# Reading the interface between a minibinder and a Lactobacillus peptidase

The starting design is a 64-residue minibinder that lays two helices against its target, an ImmA/IrrE family metallo-endopeptidase from Lactobacillus.

Target sequence: MTTAEQNRQELIDWLLAYAKKHEIVVEFVDVNPTYRPLSLKQHRLAIININWYRPEEVPFSIGHEIGHIMLANGDLDSHRNQTFAGHNSEEDPADIFSVKLIYDYSCRKGDCFEEPGLFMQSYGIPDRVTDITKELFKRK

Starting design: SIIRLIREFEKQARKTGNKTKEELEQVIELFQEAFKANDKNPKKRKLSEEEKKDIIRRLKELLN

Folding the sequences together gives this model.
């Protein structure tokens, strides 16, 4: 197992512990490589495709589905789902949740990145949430 | 496996909550994808069409 794969597994394990703490079940399936993750929000069940064609994104997908479940059920205390100043309300709150959650993990690990690009590369943050991630780094 | 996935959905369905029609549709699609993956795996028993229909029926009953 490479260092990158070890780091990914550590992040996955941390996210699974977070999910368990919040009574969210994460189930992994091995299906079509393009089958997107899903959640049954009120049943607190997240389904993650372990065969996803970009395996580095799996941790972000876990955080995203956790976000859907917590937002739908009013579990969130506050700040993970806040929109940023200058963004329209069309940003997916679950994407914001996942980026913030993984950033929190990175800080707990002592990484505290100064630049969004390095953070995104290190933790497999998808390119489609680049604007969200850049906004996070402006406000920190 | 498909059996574990069924068990987990049965467990979670016992927790209270409403299902949207969209969520039910997504679960059915997931199982159709799981059936395809299982059929292509030479190490796993192929499910008959009757078995697949029964699984979908059970899911509809659990999630409705």
């Amino acid at each position: 197992m490479t260092t990158a794969e070890q780091n990914r597994q550590e992040l996955i394990d941390w996210l699974l512990a977070y999910a368990k703490k919040h009574e969210i079940v994460v189930e992994f399936v091995d299906v079509n490589p393009t089958y997107r993750p899903l959640s049954l929000k009120q049943h607190r069940l997240a389904i993650i495709n372990i065969n996803w064609y970009r395996p580095e994104e799996v941790p972000f997908s876990i955080g995203h589905e956790i976000g859907h479940i917590m937002l739908a059920n009013g579990d969130l205390d506050s700040h993970r789902n806040q929109t940023f100043a200058g963004h329209n309300s069309e940003e997916d709150p679950a994407d914001i949740f996942s980026v913030k959650l993984i950033y929190d993990y990175s800080c707990r690990k002592g990484d505290c990145f100064e630049e969004p690009g390095l953070f995104m590369q290190s933790y497999g943050i998808p390119d489609r949430v680049t604007d969200i991630t850049k906004e996070l780094f402006k406000r920190k | 496996s498909i059996i574990r996935l069924i068990r987990e959905f049965e467990k979670q369905a016992r927790k209270t909550g409403n299902k949207t029609k969209e969520e039910l549709e997504q679960v059915i699609e997931l199982f159709q994808e799981a059936f395809k993956a299982n059929d292509k795996n030479p190490k796993k028993r192929k499910l008959s069409e009757e078995e697949k229909k029964d699984i979908i029926r059970r899911l509809k009953e659990l999630l409705n």

On binder helix 1, Arg4 forms a salt bridge with target Glu27, which also lies near the binder's similarly charged Glu8. Binder Leu5, Glu8, Phe9 and Gln12 cover a hydrophobic patch made of target Val25, Val29, Leu40, Leu45 and Ile47. Binder Asn18, in the connecting loop, meets target Gln42. Helix 2 runs from Glu23, beside target Leu40, to Glu33, against target Val31 and Tyr35.

All structures here are computer models, and the effects on binding are predicted from them, not measured. Each round ranks one swap in the binder against the current lead, the best design so far.

## Helix 1 on the hydrophobic patch

Round 1. What does p.Leu5Phe, a larger hydrophobic side chain on helix 1, do to the starting design?

Result: The variant is expected to be a weaker binder and is set aside. Leu5 rests against target Val29, whereas the phenylalanine version cannot be placed reliably on the target. A rigid ring may fit poorly here.

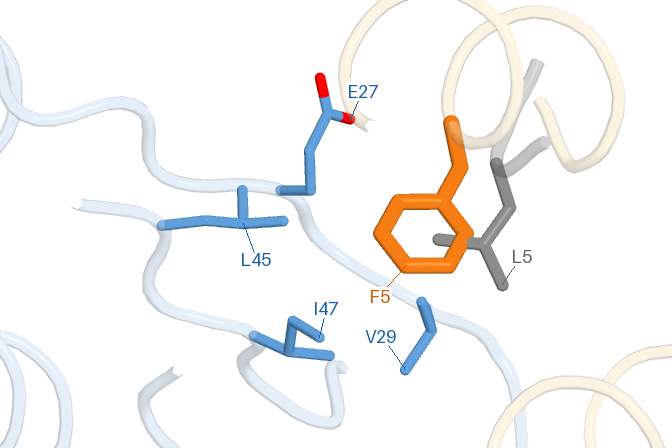
The p.Leu5Phe swap, with the old side chain in gray, the new one in orange and target Glu27, Val29, Leu45 and Ile47 in blue. The close-ups each come from a single predicted structure, whose polar contacts are dashed; the text goes by what most predictions agree on, which may be fewer bonds.

Round 2. How does the design fare with p.Phe9Val, a smaller side chain one turn along?

Result: A stronger binder is expected, and this becomes the current lead. Phe9 touches target Leu40, Leu45 and Ile47, while Val9 reaches only Leu40. Elsewhere, binder Thr16 gains a hydrogen bond to target His43, and binder Leu30 leaves target Val29. Removing the ring may let the helix settle differently, so broader contact from one residue need not help the whole.

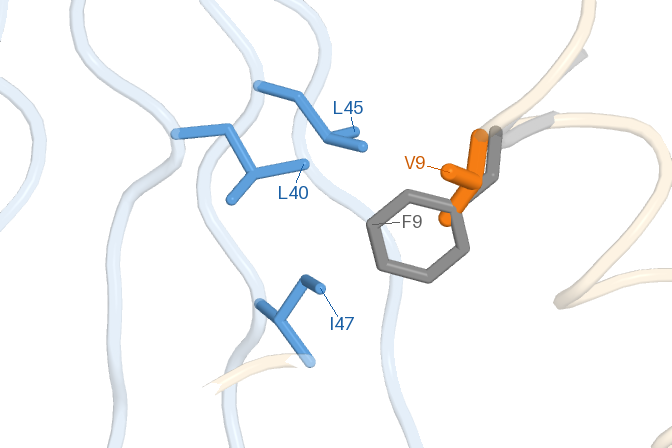
The p.Phe9Val swap beside target Leu40, Leu45 and Ile47.

## Along helix 2

Round 3. What happens when p.Glu22Leu replaces a charge with a hydrophobic group?

Result: This design is expected to be a weaker binder, so Glu22 stays. Neither side chain keeps in contact with the target. Neighbouring Glu23 gains interactions with target Gln42 and His43, while binder Leu30 loses its backbone hydrogen bond to target Tyr35. These shifts do not clearly explain the decline.

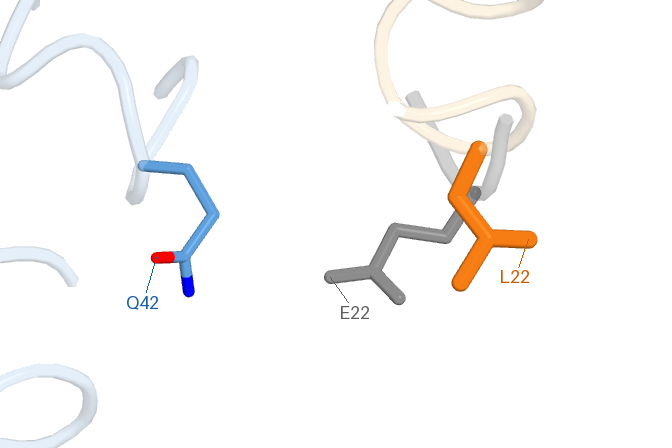
The p.Glu22Leu swap, shown with target Gln42.

Round 4. How does an aromatic ring further along the helix, p.Glu29Tyr, compare?

Result: A much weaker binder is expected, and the swap is dropped. Glu29 only grazes target Tyr35, yet with tyrosine the modelled complex becomes uncertain. So slight a contact offers little explanation, though added bulk or lost charge could matter.

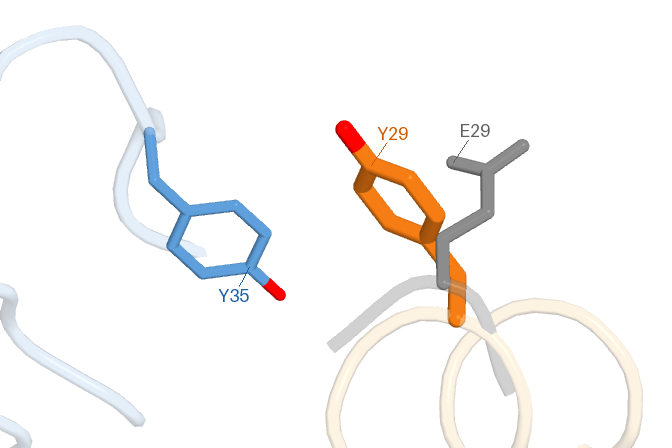
The p.Glu29Tyr swap near target Tyr35.

Round 5. What about the same ring next door, p.Leu30Tyr?

Result: The variant is expected to bind about as well as the current lead, which keeps Leu30. Leucine lies against target Tyr35, Leu38 and Ile47. Tyrosine also reaches target Val29, Arg36 and Pro37 and hydrogen-bonds to the Arg36 backbone, although the backbone bond to Tyr35 goes. There appears to be room here, but filling it brings no predicted gain.

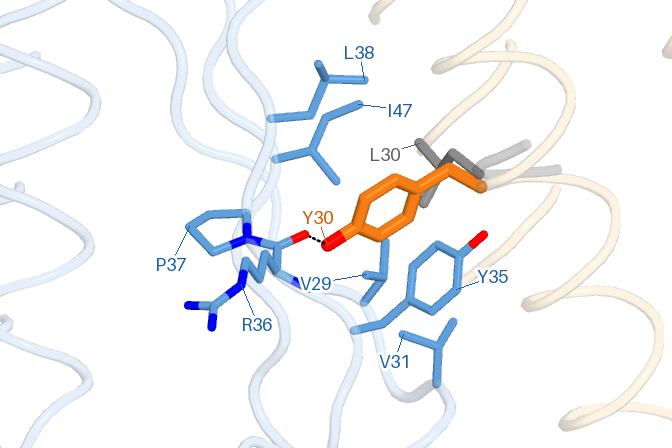
The p.Leu30Tyr swap among target Val29, Tyr35, Arg36, Pro37, Leu38 and Ile47.

Round 6. What follows from p.Glu33Gln, which keeps the shape and removes the charge?

Result: The design is expected to be a far weaker binder, so Glu33 is retained. Glutamate sits against target Val31 and Tyr35, while the glutamine variant has no dependable placement. Since the two are nearly the same size, charge or hydrogen-bonding pattern is the likelier cause.

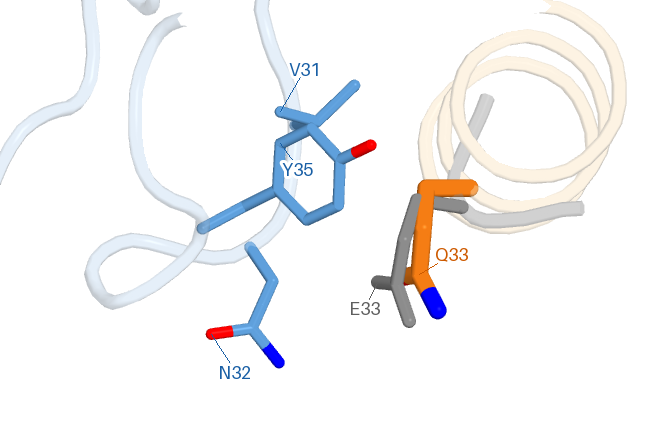
The p.Glu33Gln swap with target Val31, Asn32 and Tyr35.

Round 7. How does the interface respond to p.Glu23Trp, early in helix 2?

Result: Expected binding is much weaker, and the current lead stands. Glu23 both leans on target Leu40 and hydrogen-bonds to the backbone of target Lys41. With tryptophan, no convincing arrangement emerges. Its ring is bulky and cannot accept a hydrogen bond as a carboxylate does, and either difference may contribute.

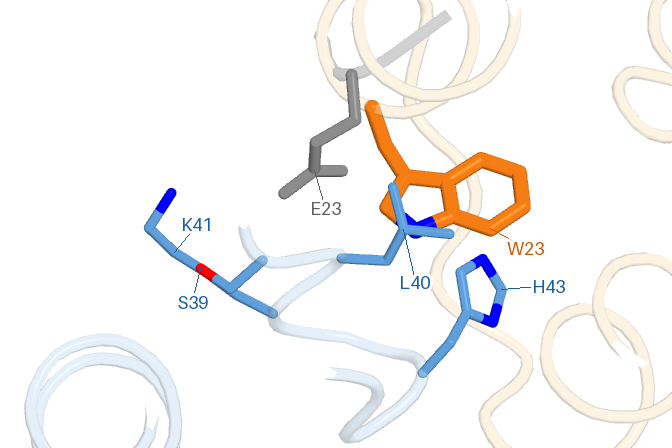
The p.Glu23Trp variant laid onto the earlier design's pose, with target Ser39, Leu40, Lys41 and His43.

## Helix 1 against the target's strands

Round 8. What does shortening an acidic side chain through p.Glu8Asp do?

Result: It gives what is expected to be a weaker binder and is not kept. Asp8 loses glutamate's contact with target Val25 while remaining near the negative charge of target Glu27. Binder Arg4 also loses its salt bridge, and binder Leu30 loses its backbone bond to target Tyr35 and its contact with Leu38. The swap seems to sacrifice packing without relieving repulsion.

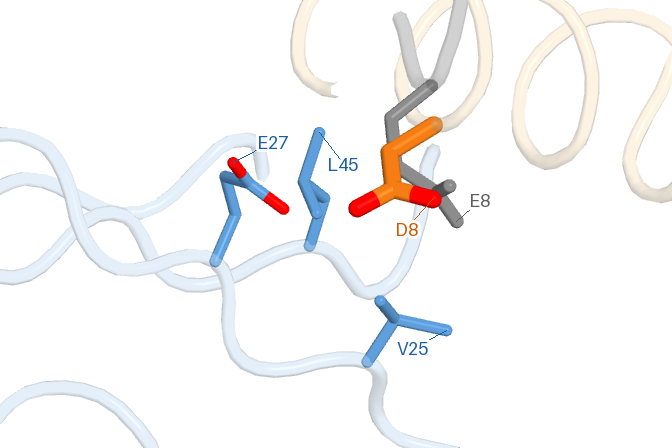
The p.Glu8Asp swap beside target Val25, Glu27 and Leu45.

Round 9. How does p.Gln12Met, a nonpolar side chain of similar length, perform?

Result: A far weaker binder is expected, so Gln12 remains. In the current lead, glutamine touches target Val25 and hydrogen-bonds to the backbone of target His43. Methionine lacks the amide for that bond, which may be why this variant's position on the target is unresolved.

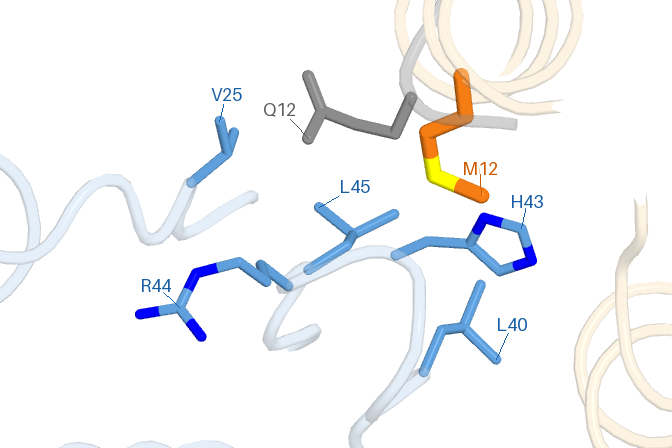
The p.Gln12Met swap with target Val25, Leu40, His43, Arg44 and Leu45.

Round 10. What comes of trading one positive residue for another, p.Arg4Lys?

Result: Predicted binding is essentially unchanged, and Arg4 stays. Both side chains lie against target Glu27 and form a salt bridge with it, suggesting that either long, positive residue can serve.

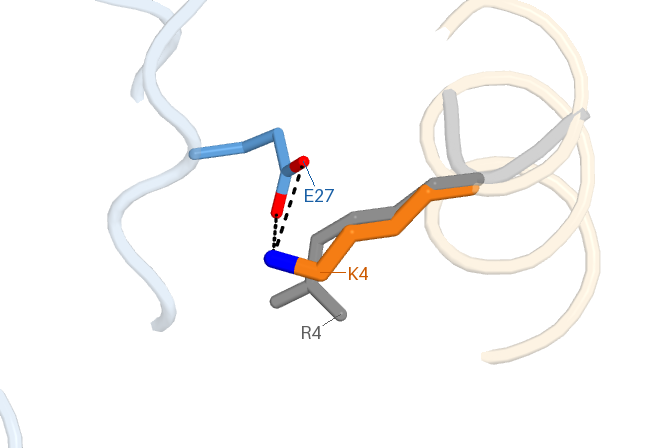
The p.Arg4Lys swap next to target Glu27.

Round 11. Where does p.Gln12Val, with its short, branched side chain, rank?

Result: This variant is expected to be a much weaker binder and is discarded. It yields no trustworthy model of the complex. Valine could in principle suit target Val25, but like methionine it cannot reproduce glutamine's hydrogen bond to the target His43 backbone.

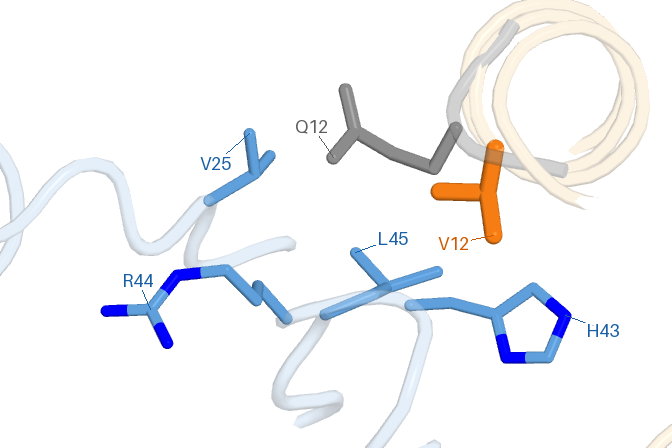
The p.Gln12Val swap among target Val25, His43, Arg44 and Leu45.

Round 12. What is the effect of trimming a leucine with p.Leu5Ala?

Result: Binding is expected to be far weaker, so Leu5 is kept. The alanine variant finds no well-defined seat, perhaps because a methyl group is too short to replace leucine against target Val29. Together with round 1, this suggests that position 5 prefers an intermediate size.

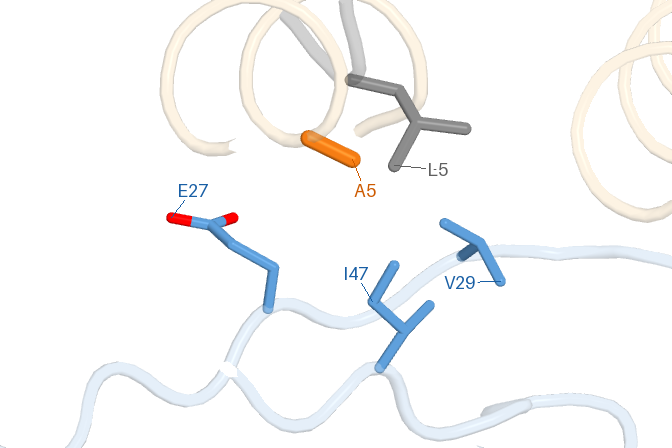
The p.Leu5Ala swap with target Glu27, Val29 and Ile47.

Round 13. What is the effect of a small, neutral, polar residue, p.Glu8Thr?

Result: The design is expected to be a much stronger binder and becomes the current lead, carrying Val9 and Thr8. Where Glu8 touches target Val25 and holds a like charge near target Glu27, Thr8 hydrogen-bonds to Glu27 and nestles against it and target Leu45. Binder Glu23 gains a hydrogen bond to target His43, although binder Leu30 loses its backbone bond to target Tyr35. Replacing repulsion with a hydrogen bond probably explains the gain, and aspartate offers no such relief.

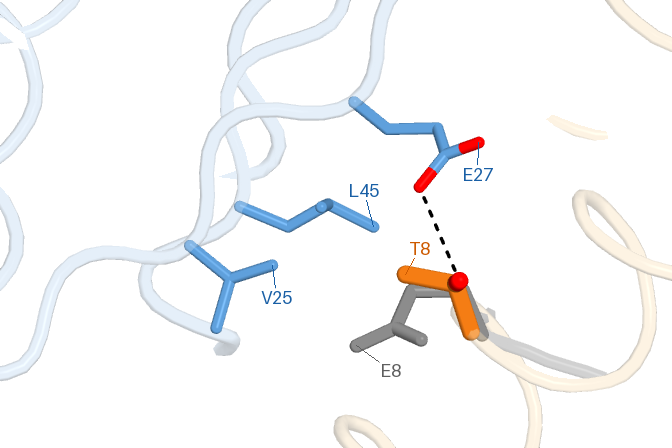
The p.Glu8Thr swap beside target Val25, Glu27 and Leu45.

## Both helices and the loop between them

Round 14. How does the new lead respond to p.Glu29Asp on helix 2?

Result: A comparable binder is expected, and Glu29 stays. Glutamate has no lasting target contact in this lead. Aspartate hydrogen-bonds to target Tyr35, but binder Gln26 loses touch with target Leu38, so the changes may cancel.

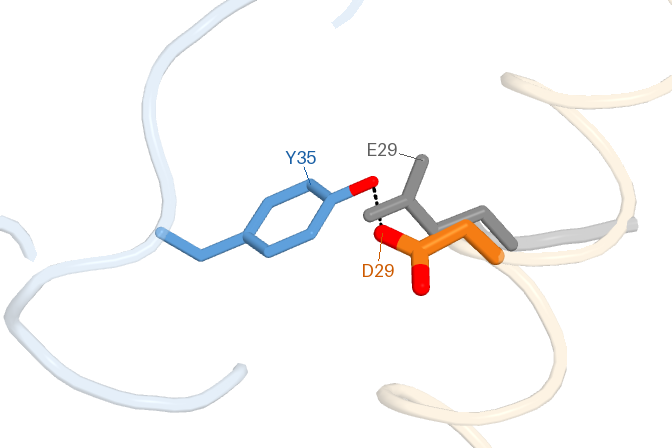
The p.Glu29Asp swap near target Tyr35.

Round 15. What does p.Thr16Lys do at the end of helix 1?

Result: The variant is expected to be neither stronger nor weaker, and it is not adopted. Thr16 touches and hydrogen-bonds to target His43, whereas lysine merely brushes target Gln42. Binder Glu23 also loses its bond to His43. The contacts do not explain why these losses are tolerated.

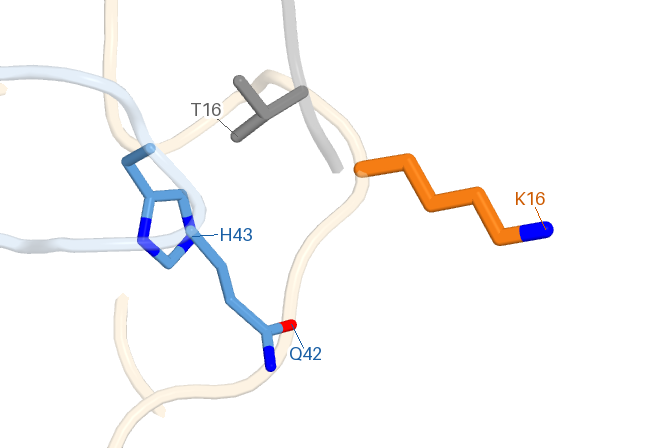
The p.Thr16Lys swap with target Gln42 and His43.

Round 16. What happens when p.Thr8Tyr puts the hydroxyl on an aromatic ring?

Result: The expectation is a much weaker binder, so Thr8 remains. Threonine fits against target Glu27 and Leu45, while the tyrosine variant cannot be positioned with confidence. Its ring may crowd the site and carry the hydroxyl too far to bond with Glu27.

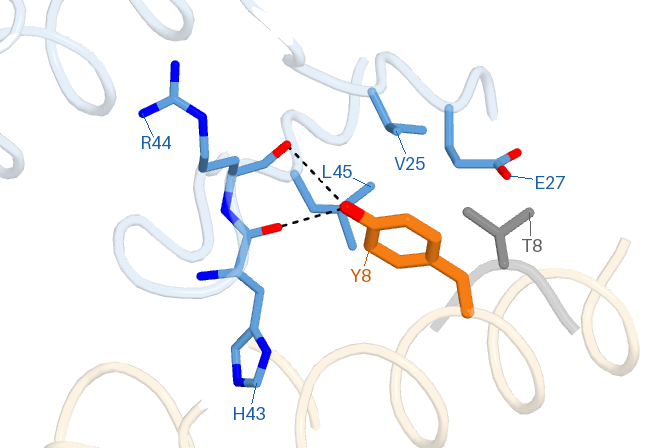
The p.Thr8Tyr swap among target Val25, Glu27, His43, Arg44 and Leu45.

Round 17. How does a hydrophobic residue in the loop, p.Lys19Leu, fare?

Result: This design is expected to be a stronger binder and takes over as the current lead, adding Leu19 to Val9 and Thr8. Lys19 makes no persistent target contact, but leucine rests on target His43. The backbone hydrogen bond to His43 passes from binder Asn18 to Gly17. Further away, binder Leu5 reaches target Glu27, and binder Glu33 hydrogen-bonds to target Asn32. A nonpolar side chain against the histidine ring plausibly steadies the loop.

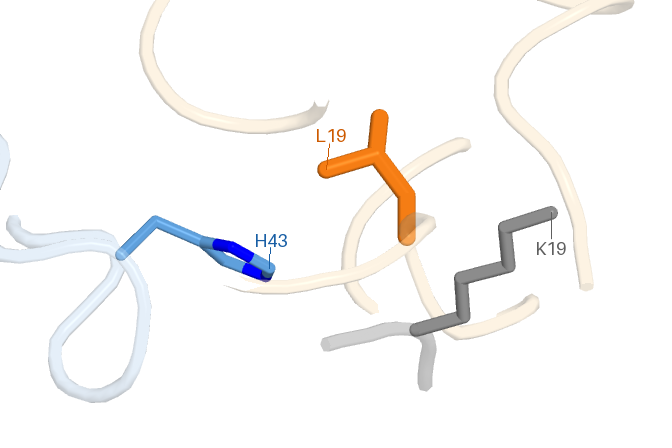
The p.Lys19Leu swap next to target His43.

Round 18. What does the large ring of p.Gln26Trp change on helix 2?

Result: Expected binding stays about level, and Gln26 is retained. Both residues lie against target Leu38, so the extra bulk seems to be accommodated without finding a new partner.

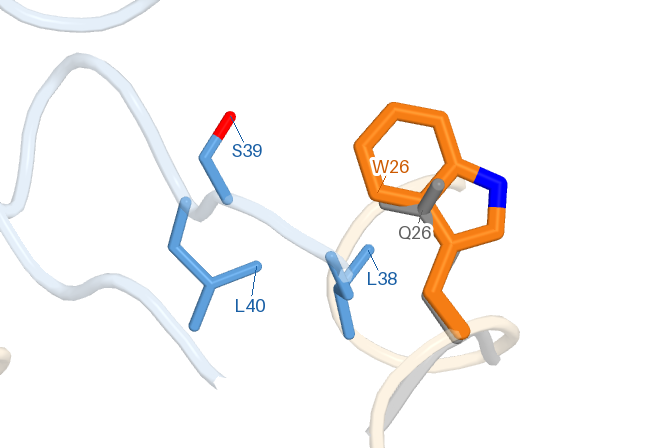
The p.Gln26Trp swap beside target Leu38, Ser39 and Leu40.

Round 19. How does p.Gln12Gly, which removes a side chain from helix 1, compare?

Result: It is expected to be a far weaker binder, leaving the current lead in place. Gln12 contacts target Val25 and Leu45 and bonds to the target His43 backbone, while glycine only skims His43. Hydrogen bonds from binder Glu23 to target His43 and binder Glu33 to target Asn32 also disappear. Glycine may loosen the helix, but the missing amide is common to every replacement tried here.

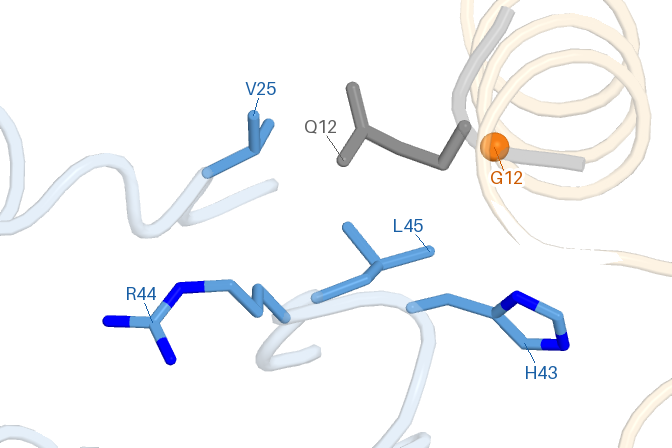
The p.Gln12Gly swap with target Val25, His43, Arg44 and Leu45.

## The whole interface

The top-ranked design of the series is p.Glu8Thr/p.Phe9Val/p.Lys19Leu. It is expected to be a much stronger binder than the starting design, and its interface is modelled with confidence.

Final design: SIIRLIRTVEKQARKTGNLTKEELEQVIELFQEAFKANDKNPKKRKLSEEEKKDIIRRLKELLN

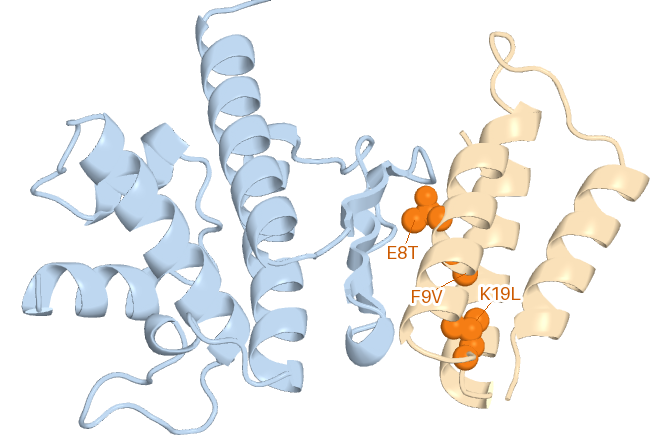
The final complex, with the target in pale blue, the binder in pale orange and the side chains that differ from the start as orange spheres.

Around target Glu27, the predictions favor a positive residue at binder position 4 and a small, neutral hydrogen-bonding one, threonine, at 8. Elsewhere on helix 1, they favor leucine at 5 against target Val29, valine over phenylalanine at 9, and glutamine at 12 to reach the target His43 backbone. In the loop, leucine at 19 is preferred to lysine beside that histidine.

On helix 2, they favor keeping Glu23 by target Leu40 and His43, and Glu33 by target Val31, Asn32 and Tyr35. Either leucine or tyrosine at 30 covers target Tyr35 and Ile47, and binder positions 16 and 26 also show some latitude.

The predictions argue against an acid at 8, against the aromatic residues tried at 5, 8, 23 and 29, and against shrinking 5 or 12. They also disfavor methionine at 12, leucine at 22 and glutamine at 33. Overall, they reward matching each side chain's size and polarity to its own patch of the target more than simply enlarging the contact.